The target was a DUF86 domain-containing protein, with the sequence: MLRDSATLLDMLKAARLAVEFREGMDKGAFLNDPKTQSAILHQLLVLGEAAKRLSQEFREQHQKILWKKITGMRDKLIHEYDNVDLDEVWKTARSDIPRLIKQLEPLAPSKEENEP

The starting design was a 74-residue minibinder, with the sequence: SDPMIRINQRLRRATMAKIDKRKAEYAAKAAAGPAGGVTEEELDGMEDEIDKLEVEAHKYKQMIERLERAKAAQ

Structure prediction before any mutation:
Amino acid sequence: MLRDSATLLDMLKAARLAVEFREGMDKGAFLNDPKTQSAILHQLLVLGEAAKRLSQEFREQHQKILWKKITGMRDKLIHEYDNVDLDEVWKTARSDIPRLIKQLEPLAPSKEENEP
Amino acid sequence: SDPMIRINQRLRRATMAKIDKRKAEYAAKAAAGPAGGVTEEELDGMEDEIDKLEVEAHKYKQMIERLERAKAAQ
Repeated sequence: MLRDSATLLDMLKAARLAVEFREGMDKGAFLNDPKTQSAILHQLLVLGEAAKRLSQEFREQHQKILWKKITGMRDKLIHEYDNVDLDEVWKTARSDIPRLIKQLEPLAPSKEENEP
Repeated sequence: SDPMIRINQRLRRATMAKIDKRKAEYAAKAAAGPAGGVTEEELDGMEDEIDKLEVEAHKYKQMIERLERAKAAQ
């Protein structure tokens, strides 16, 4: 569906930004950088919200992707406003998000700015 | 220089050496990949250990900087 395609592009944009914001940073630096912490957390929240917008039909067709983990990640990471688990945020951006990008890229539409 | 600065510098260097060794081991495992029986779980565990050492090394860096600021204020 066209809506699922747009949602996938939203997911990829957020996921790629989370990876980009972590790039070149070790965990020690991350834990001491509230600006980067906030930026990555925001992108993980955008990613999880976008995943909730995907149709159930689409998610059922692509069950190798752990959809409940992605949507639940958002809820878990921001459940307590002042007590975000920064270790989990870091590990997600380090490992889970790059793997998700590889899974999502084959499913996303090509750029569609070609108007006849 | 200041004995407390020197102690933290030595601890940081030792920790950085451990990080370098673990990163080399990770690179070899990652290159072997699934064909060599290496799982994502194993690689994640190796990265977790590297992360712990990087946090430790950053702690020594921060202590050195704090001690240097205190020395400069004298």

All structures described here were computed, and every effect on binding is a prediction drawn from them rather than a measurement.

## Candidate 1: positions 8, 40 and 47

Changing the binder's asparagine 8 to leucine, glutamate 40 to isoleucine and glutamate 47 to leucine was predicted to weaken the interface greatly. Asn8, in the first helix, had made no steady target contact. In the second helix, Glu40 and Glu47 had formed salt bridges with the target's Arg99 and Arg94, respectively. The candidate had no reliable bound arrangement, and no single substitution could be blamed. The starting design remained the parent sequence.

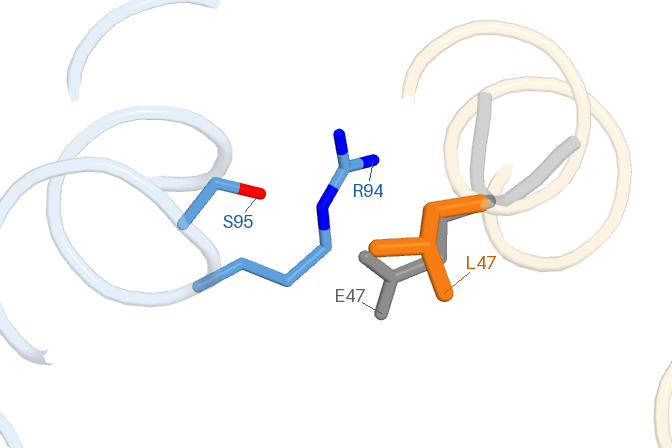
Glutamate 47 to leucine, overlaid on the parent's pose near target Arg94 and Ser95, with the old side chain gray, the new one orange and target residues blue. Here and below, any dashes link polar atoms that lie close in one sampled model; a bond that most other predictions lack is treated as absent in the text.

## Candidate 2: position 55

After the substitution of valine 55 to alanine, predicted binding was far worse than that of the parent sequence. Val55, in the second helix, had rested against the target's Lys27, and the candidate could not be placed with confidence. Alanine was probably too small to preserve that packing.

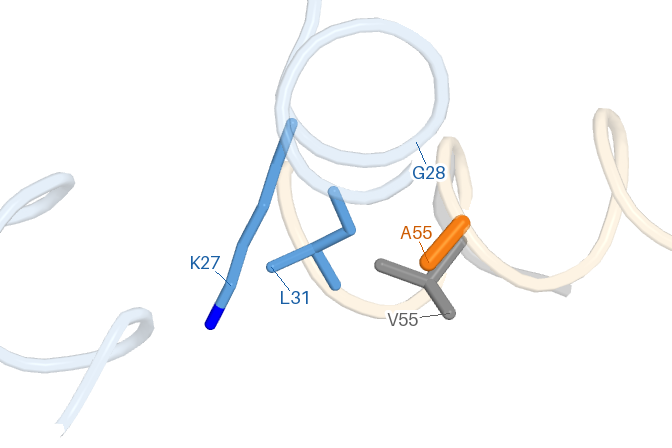
Valine 55 to alanine, overlaid on the parent's pose near target Lys27, Gly28 and Leu31.

## Candidate 3: position 40

Relative to the parent sequence, changing glutamate 40 to tyrosine made the modelled interaction stronger. Tyrosine gave up the salt bridge with the target's Arg99 but still lay against that residue. An aromatic ring offers arginine a broad surface, which may have compensated for the lost charge. This candidate became the parent sequence.

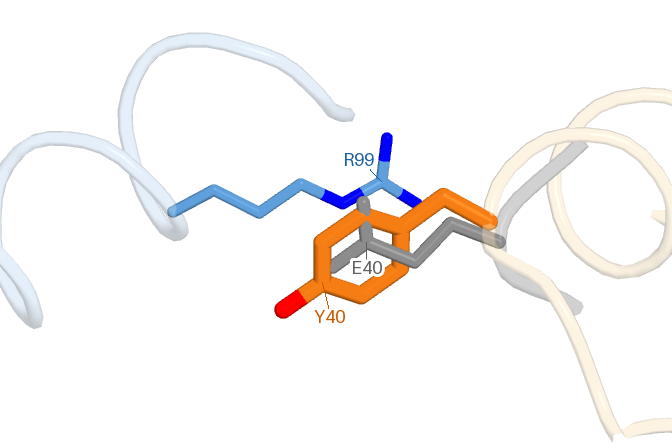
Glutamate 40 to tyrosine, beside target Arg99.

## Candidate 4: position 48

The substitution of aspartate 48 to serine seemed to hurt predicted binding severely. From the second helix, Asp48 had formed salt bridges with the target's Lys91 and Arg94. A neutral hydroxyl cannot replace those charge pairs, which may explain why no dependable binding mode emerged.

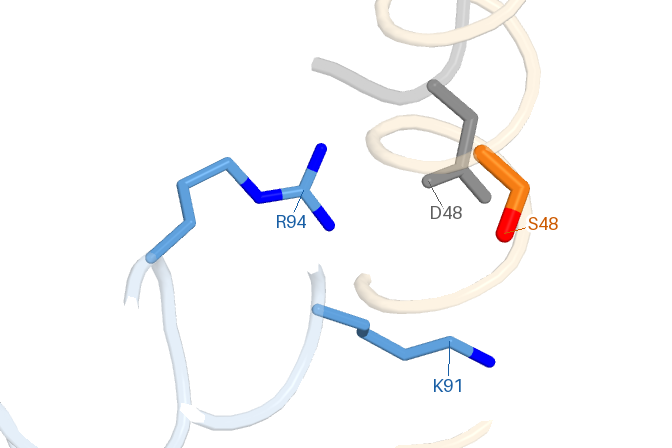
Aspartate 48 to serine, with target Lys91 and Arg94.

## Candidate 5: position 58

The binder's histidine 58 was changed to tyrosine, and the computed outcome was essentially no change. His58, further along the second helix, had touched the target's Gly28 and Ala29 and hydrogen-bonded to its Asn32. Tyrosine lay against all three without that bond, while the binder's Glu54 gained a hydrogen bond to the backbone of target Lys27. Gain and loss may have cancelled, and the parent sequence was retained.

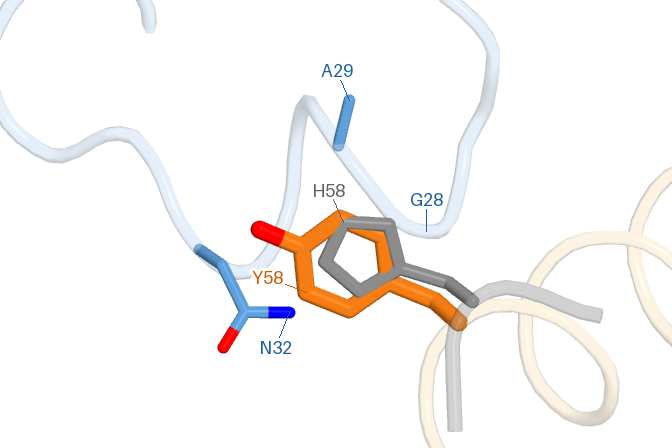
Histidine 58 to tyrosine, with target Gly28, Ala29 and Asn32.

## Candidate 6: position 40

Modelling indicated that changing tyrosine 40 to arginine weakened the interface sharply. Tyrosine had leaned on the target's Arg99, whereas this candidate found no convincing placement. Repulsion between the two arginines was a plausible cause.

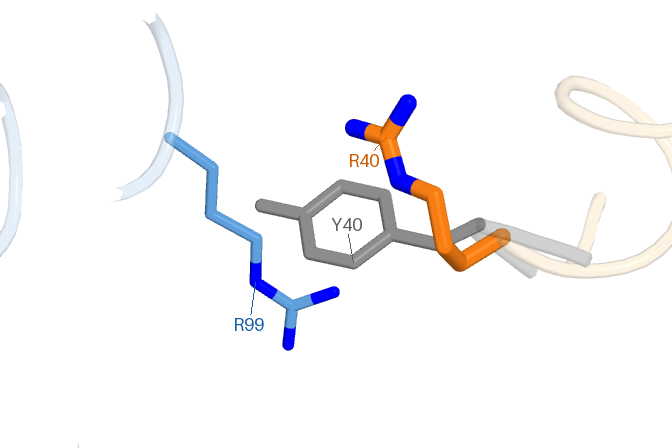
Tyrosine 40 to arginine, beside target Arg99.

## Candidate 7: positions 40, 44 and 48

With tyrosine 40 changed to serine, aspartate 44 to glutamate and aspartate 48 to tyrosine, expected binding was far worse than that of the parent sequence. Asp44, in the second helix, had hydrogen-bonded to the target's Ser95 and paired with its Arg99. The new complex was too uncertain to assign contacts. Removing the charge of Asp48 had already been costly alone, but its share here could not be separated.

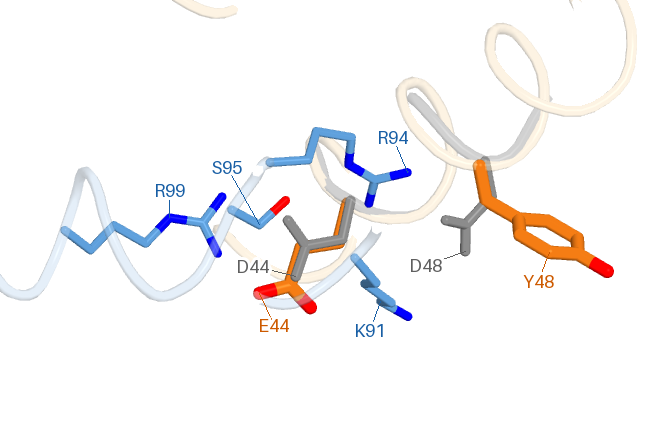
Aspartate 44 to glutamate and aspartate 48 to tyrosine, overlaid on the parent's pose near target Lys91, Arg94, Ser95 and Arg99.

## Candidate 8: position 58

Compared with the parent sequence, changing histidine 58 to glutamine made the predicted interaction much weaker. Glutamine still touched the target's Gly28, but lost the contact with Ala29 and the hydrogen bond to Asn32. A flexible amide apparently covered this patch less well than a flat ring.

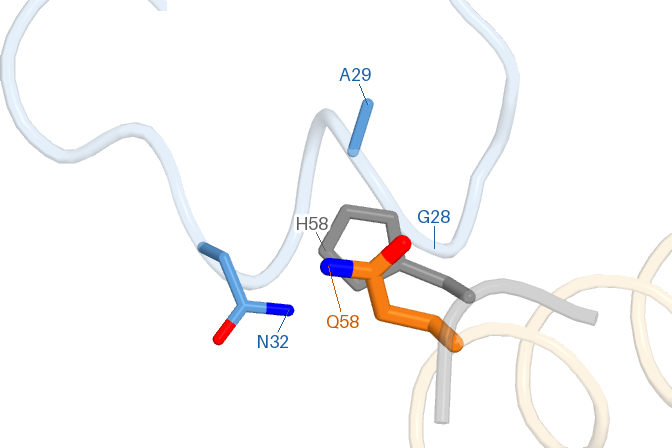
Histidine 58 to glutamine, with target Gly28, Ala29 and Asn32.

## Candidate 9: position 58

Changing histidine 58 to glycine appeared very harmful to modelled binding. Without a side chain, the position kept none of its steady contacts with the target's Gly28, Ala29 and Asn32. Glycine also tends to destabilize helices, which may have added to the cost.

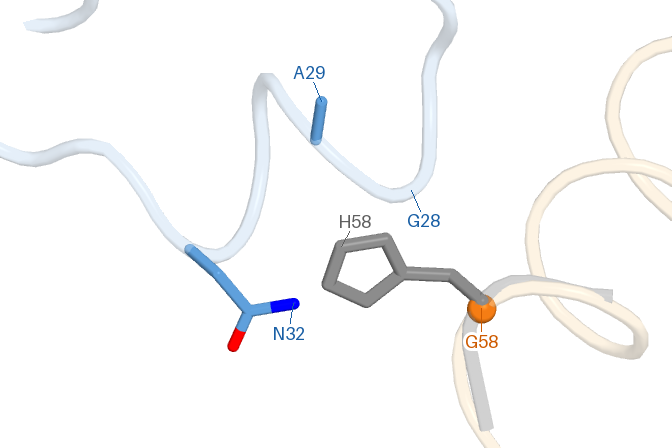
Histidine 58 to glycine, with target Gly28, Ala29 and Asn32.

## Candidate 10: position 62

Glutamine 62 was changed to valine, and the result was a decline in predicted binding. Gln62, one helical turn beyond His58, had hydrogen-bonded to the target's Asn32. Valine made no lasting contact, presumably because its short, nonpolar side chain could neither reach that amide nor bond to it.

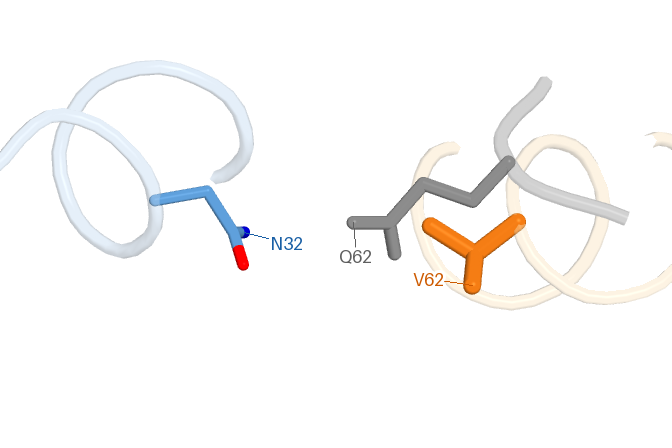
Glutamine 62 to valine, beside target Asn32.

## Candidate 11: positions 11, 47 and 58

Together, the substitutions of leucine 11 to arginine, glutamate 47 to leucine and histidine 58 to tyrosine were predicted to strengthen the interface. Position 11, in the first helix, had no steady target contact before or after. Leu47 kept the packing against the target's Arg94 without the salt bridge. Tyr58 again covered target Gly28, Ala29 and Asn32, and the binder's Glu54 gained its hydrogen bond to the backbone of target Lys27.

Tyr58 alone had made little difference, so the gain probably involved another substitution or the combination. All three were carried into the new parent sequence.

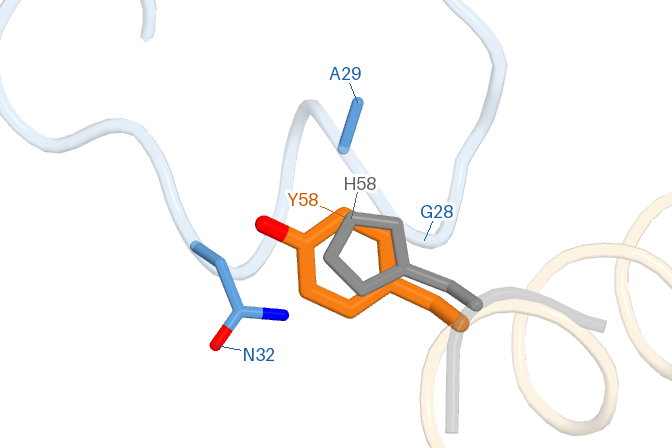
Histidine 58 to tyrosine in this candidate, with target Gly28, Ala29 and Asn32.

## Candidate 12: position 48

After the substitution of aspartate 48 to glutamine, computed binding was worse than that of the parent sequence. The salt bridge with the target's Arg94 dwindled to a glancing contact. The backbone of binder Leu47 gained a hydrogen bond to that arginine, but binder Asp44 lost its bond to target Ser95. As with serine, a neutral polar group seemed a poor replacement for the carboxylate.

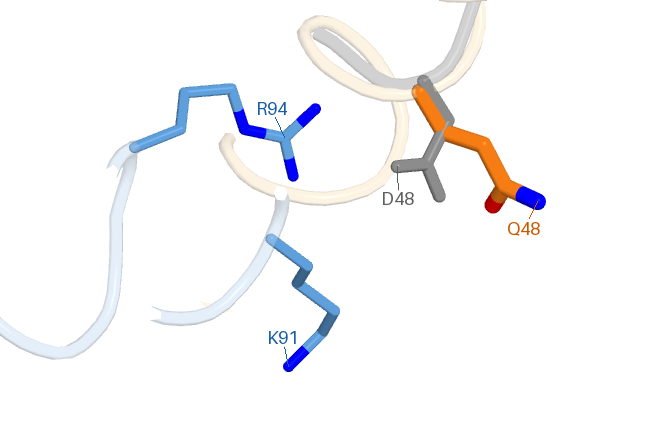
Aspartate 48 to glutamine, with target Lys91 and Arg94.

## Candidate 13: position 11

Relative to the parent sequence, changing arginine 11 to phenylalanine made the modelled interaction neither clearly stronger nor weaker. Neither side chain engaged the target consistently, which probably explained the tolerance for such different chemistry. Arg11 was kept.

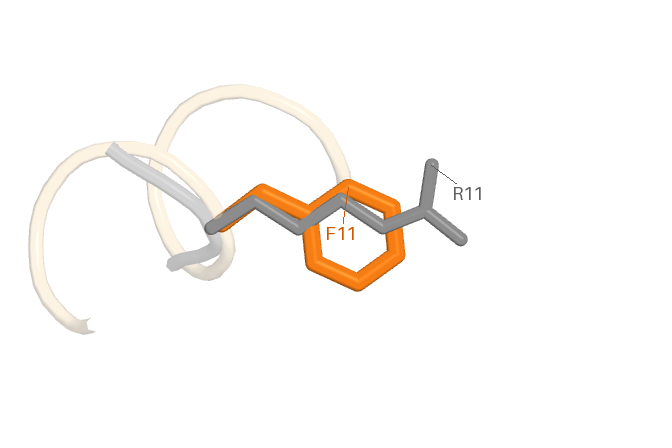
Arginine 11 to phenylalanine, with no target residue near enough to be drawn.

## Candidate 14: position 40

The substitution of tyrosine 40 to lysine seemed to hurt predicted binding. Like tyrosine, lysine lay against the target's Arg99, but it brought a positive charge toward another. This suggested the same repulsion inferred for arginine, although the penalty was smaller.

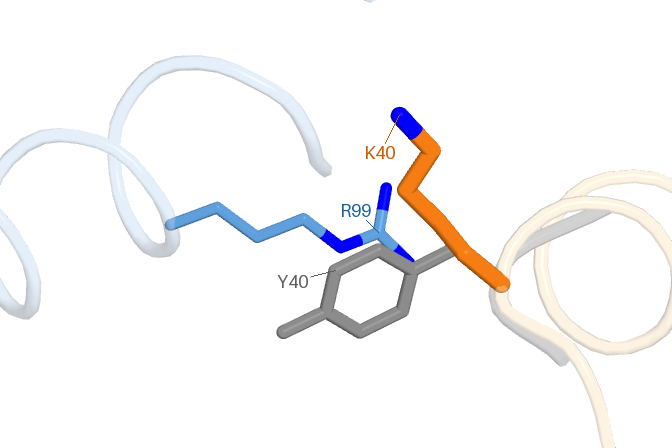
Tyrosine 40 to lysine, beside target Arg99.

## Candidate 15: position 44

Aspartate 44 was changed to methionine, and expected binding fell steeply. The aspartate had supplied a hydrogen bond to the target's Ser95 and a salt bridge to its Arg99. Methionine is suited to neither role, a likely reason that no well-defined complex was obtained.

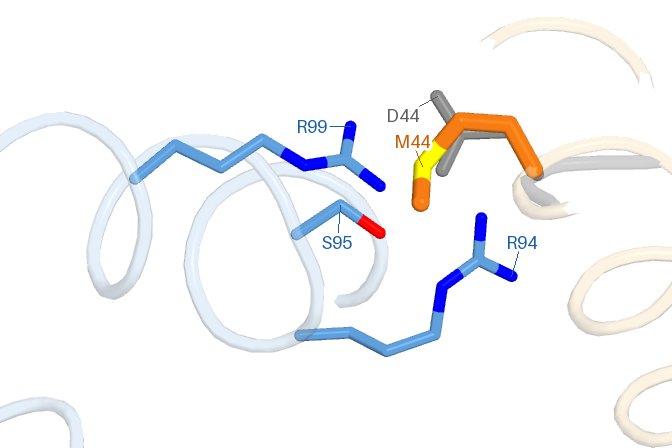
Aspartate 44 to methionine, overlaid on the parent's pose near target Arg94, Ser95 and Arg99.

## Candidate 16: position 40

According to the prediction, changing tyrosine 40 to aspartate strengthened the interface. Aspartate stayed against the target's Arg99 and restored a salt bridge with it. Charge was not a complete explanation, because glutamate had made the same kinds of contact and fared worse than tyrosine. The shorter side chain or the intervening substitutions may have mattered, but the contacts did not settle this. The candidate became the parent sequence.

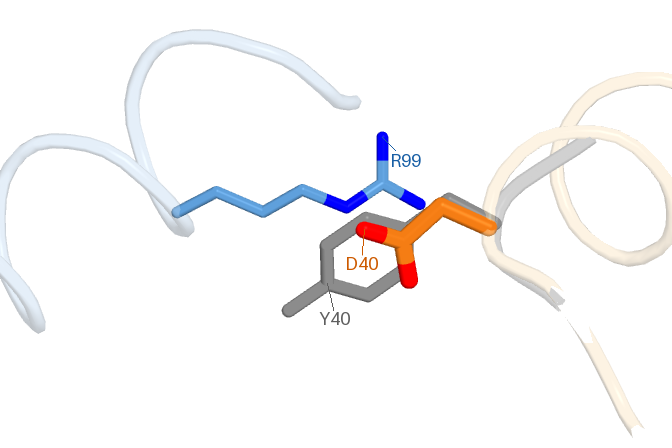
Tyrosine 40 to aspartate, beside target Arg99.

## Candidate 17: position 51

With aspartate 51 changed to histidine, modelled binding was far poorer than that of the parent sequence. Asp51, in the second helix, had nestled against the target's Lys27 and Trp90, hydrogen-bonded to that tryptophan and formed a salt bridge with target Arg94. The candidate's placement was unreliable, perhaps because a larger, mostly neutral ring matched neither the space nor the charge.

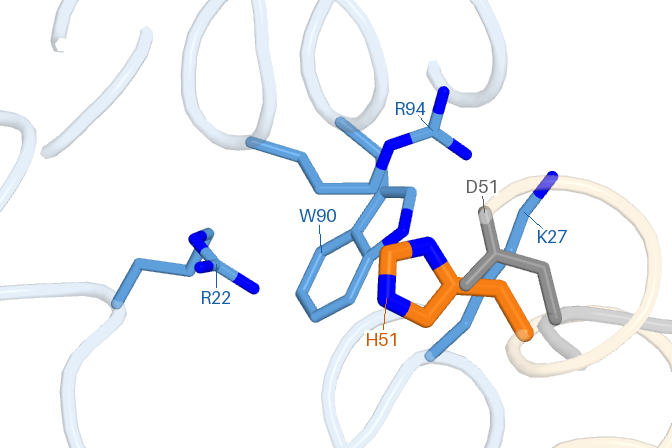
Aspartate 51 to histidine, overlaid on the parent's pose near target Arg22, Lys27, Trp90 and Arg94.

## Candidate 18: positions 4, 40 and 58

Against the parent sequence, changing methionine 4 to leucine, aspartate 40 to proline and tyrosine 58 to histidine made the predicted interaction much weaker. Position 4, in the first helix, made no persistent target contact in either form. Pro40 only grazed the target's Arg99, while His58 touched target Gly28 and Ala29 and recovered the hydrogen bond to Asn32. The lost salt bridge and packing at position 40 were plausible contributors, although no substitution was isolated.

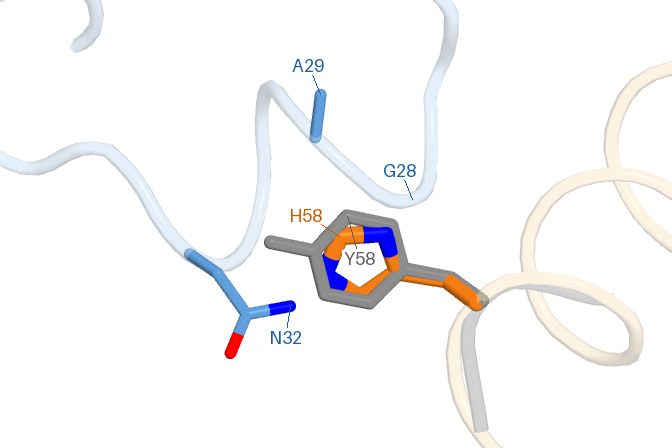
Tyrosine 58 to histidine, with target Gly28, Ala29 and Asn32.

## The final design

Candidate 16 was the best overall, with the sequence: SDPMIRINQRRRRATMAKIDKRKAEYAAKAAAGPAGGVTDEELDGMLDEIDKLEVEAYKYKQMIERLERAKAAQ

It differed from the start by leucine 11 to arginine, glutamate 40 to aspartate, glutamate 47 to leucine and histidine 58 to tyrosine. Its interface was modelled with confidence, and its predicted binding was far better than that of the starting design.

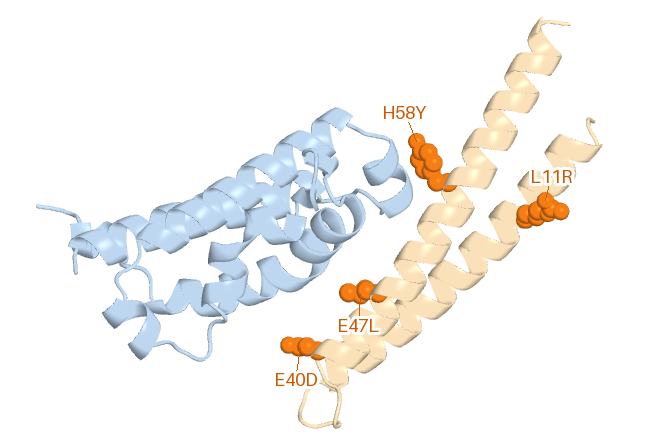
The whole final complex, with the target pale blue, the binder pale orange and the side chains that differ from the start as orange spheres.

The predictions favored a binder whose second helix presented a stripe of aspartates to the target's basic residues. Binder Asp40 and Asp44 paired with target Arg99, Asp48 with target Lys91 and Arg94, and Asp51 with target Arg94. Hydrogen bonds to the target's Ser95 and Trp90 accompanied these pairs. Not every salt bridge was required, since leucine was accommodated at position 47 and tyrosine served at 40, though less well than aspartate.

Further along that helix, the predictions favored valine at 55 against target Lys27, an aromatic ring at 58 over target Gly28 and Ala29, and a hydrogen-bonding glutamine at 62 beside target Asn32. Binder Glu54 bonded to the target's backbone despite lying near the like charge of target Asp26, but was never varied. The predictions argued against a positive charge at binder position 40, removal of the carboxylates at 44, 48 or 51, a smaller side chain at 55, loss of the ring at 58, and a short nonpolar residue at 62.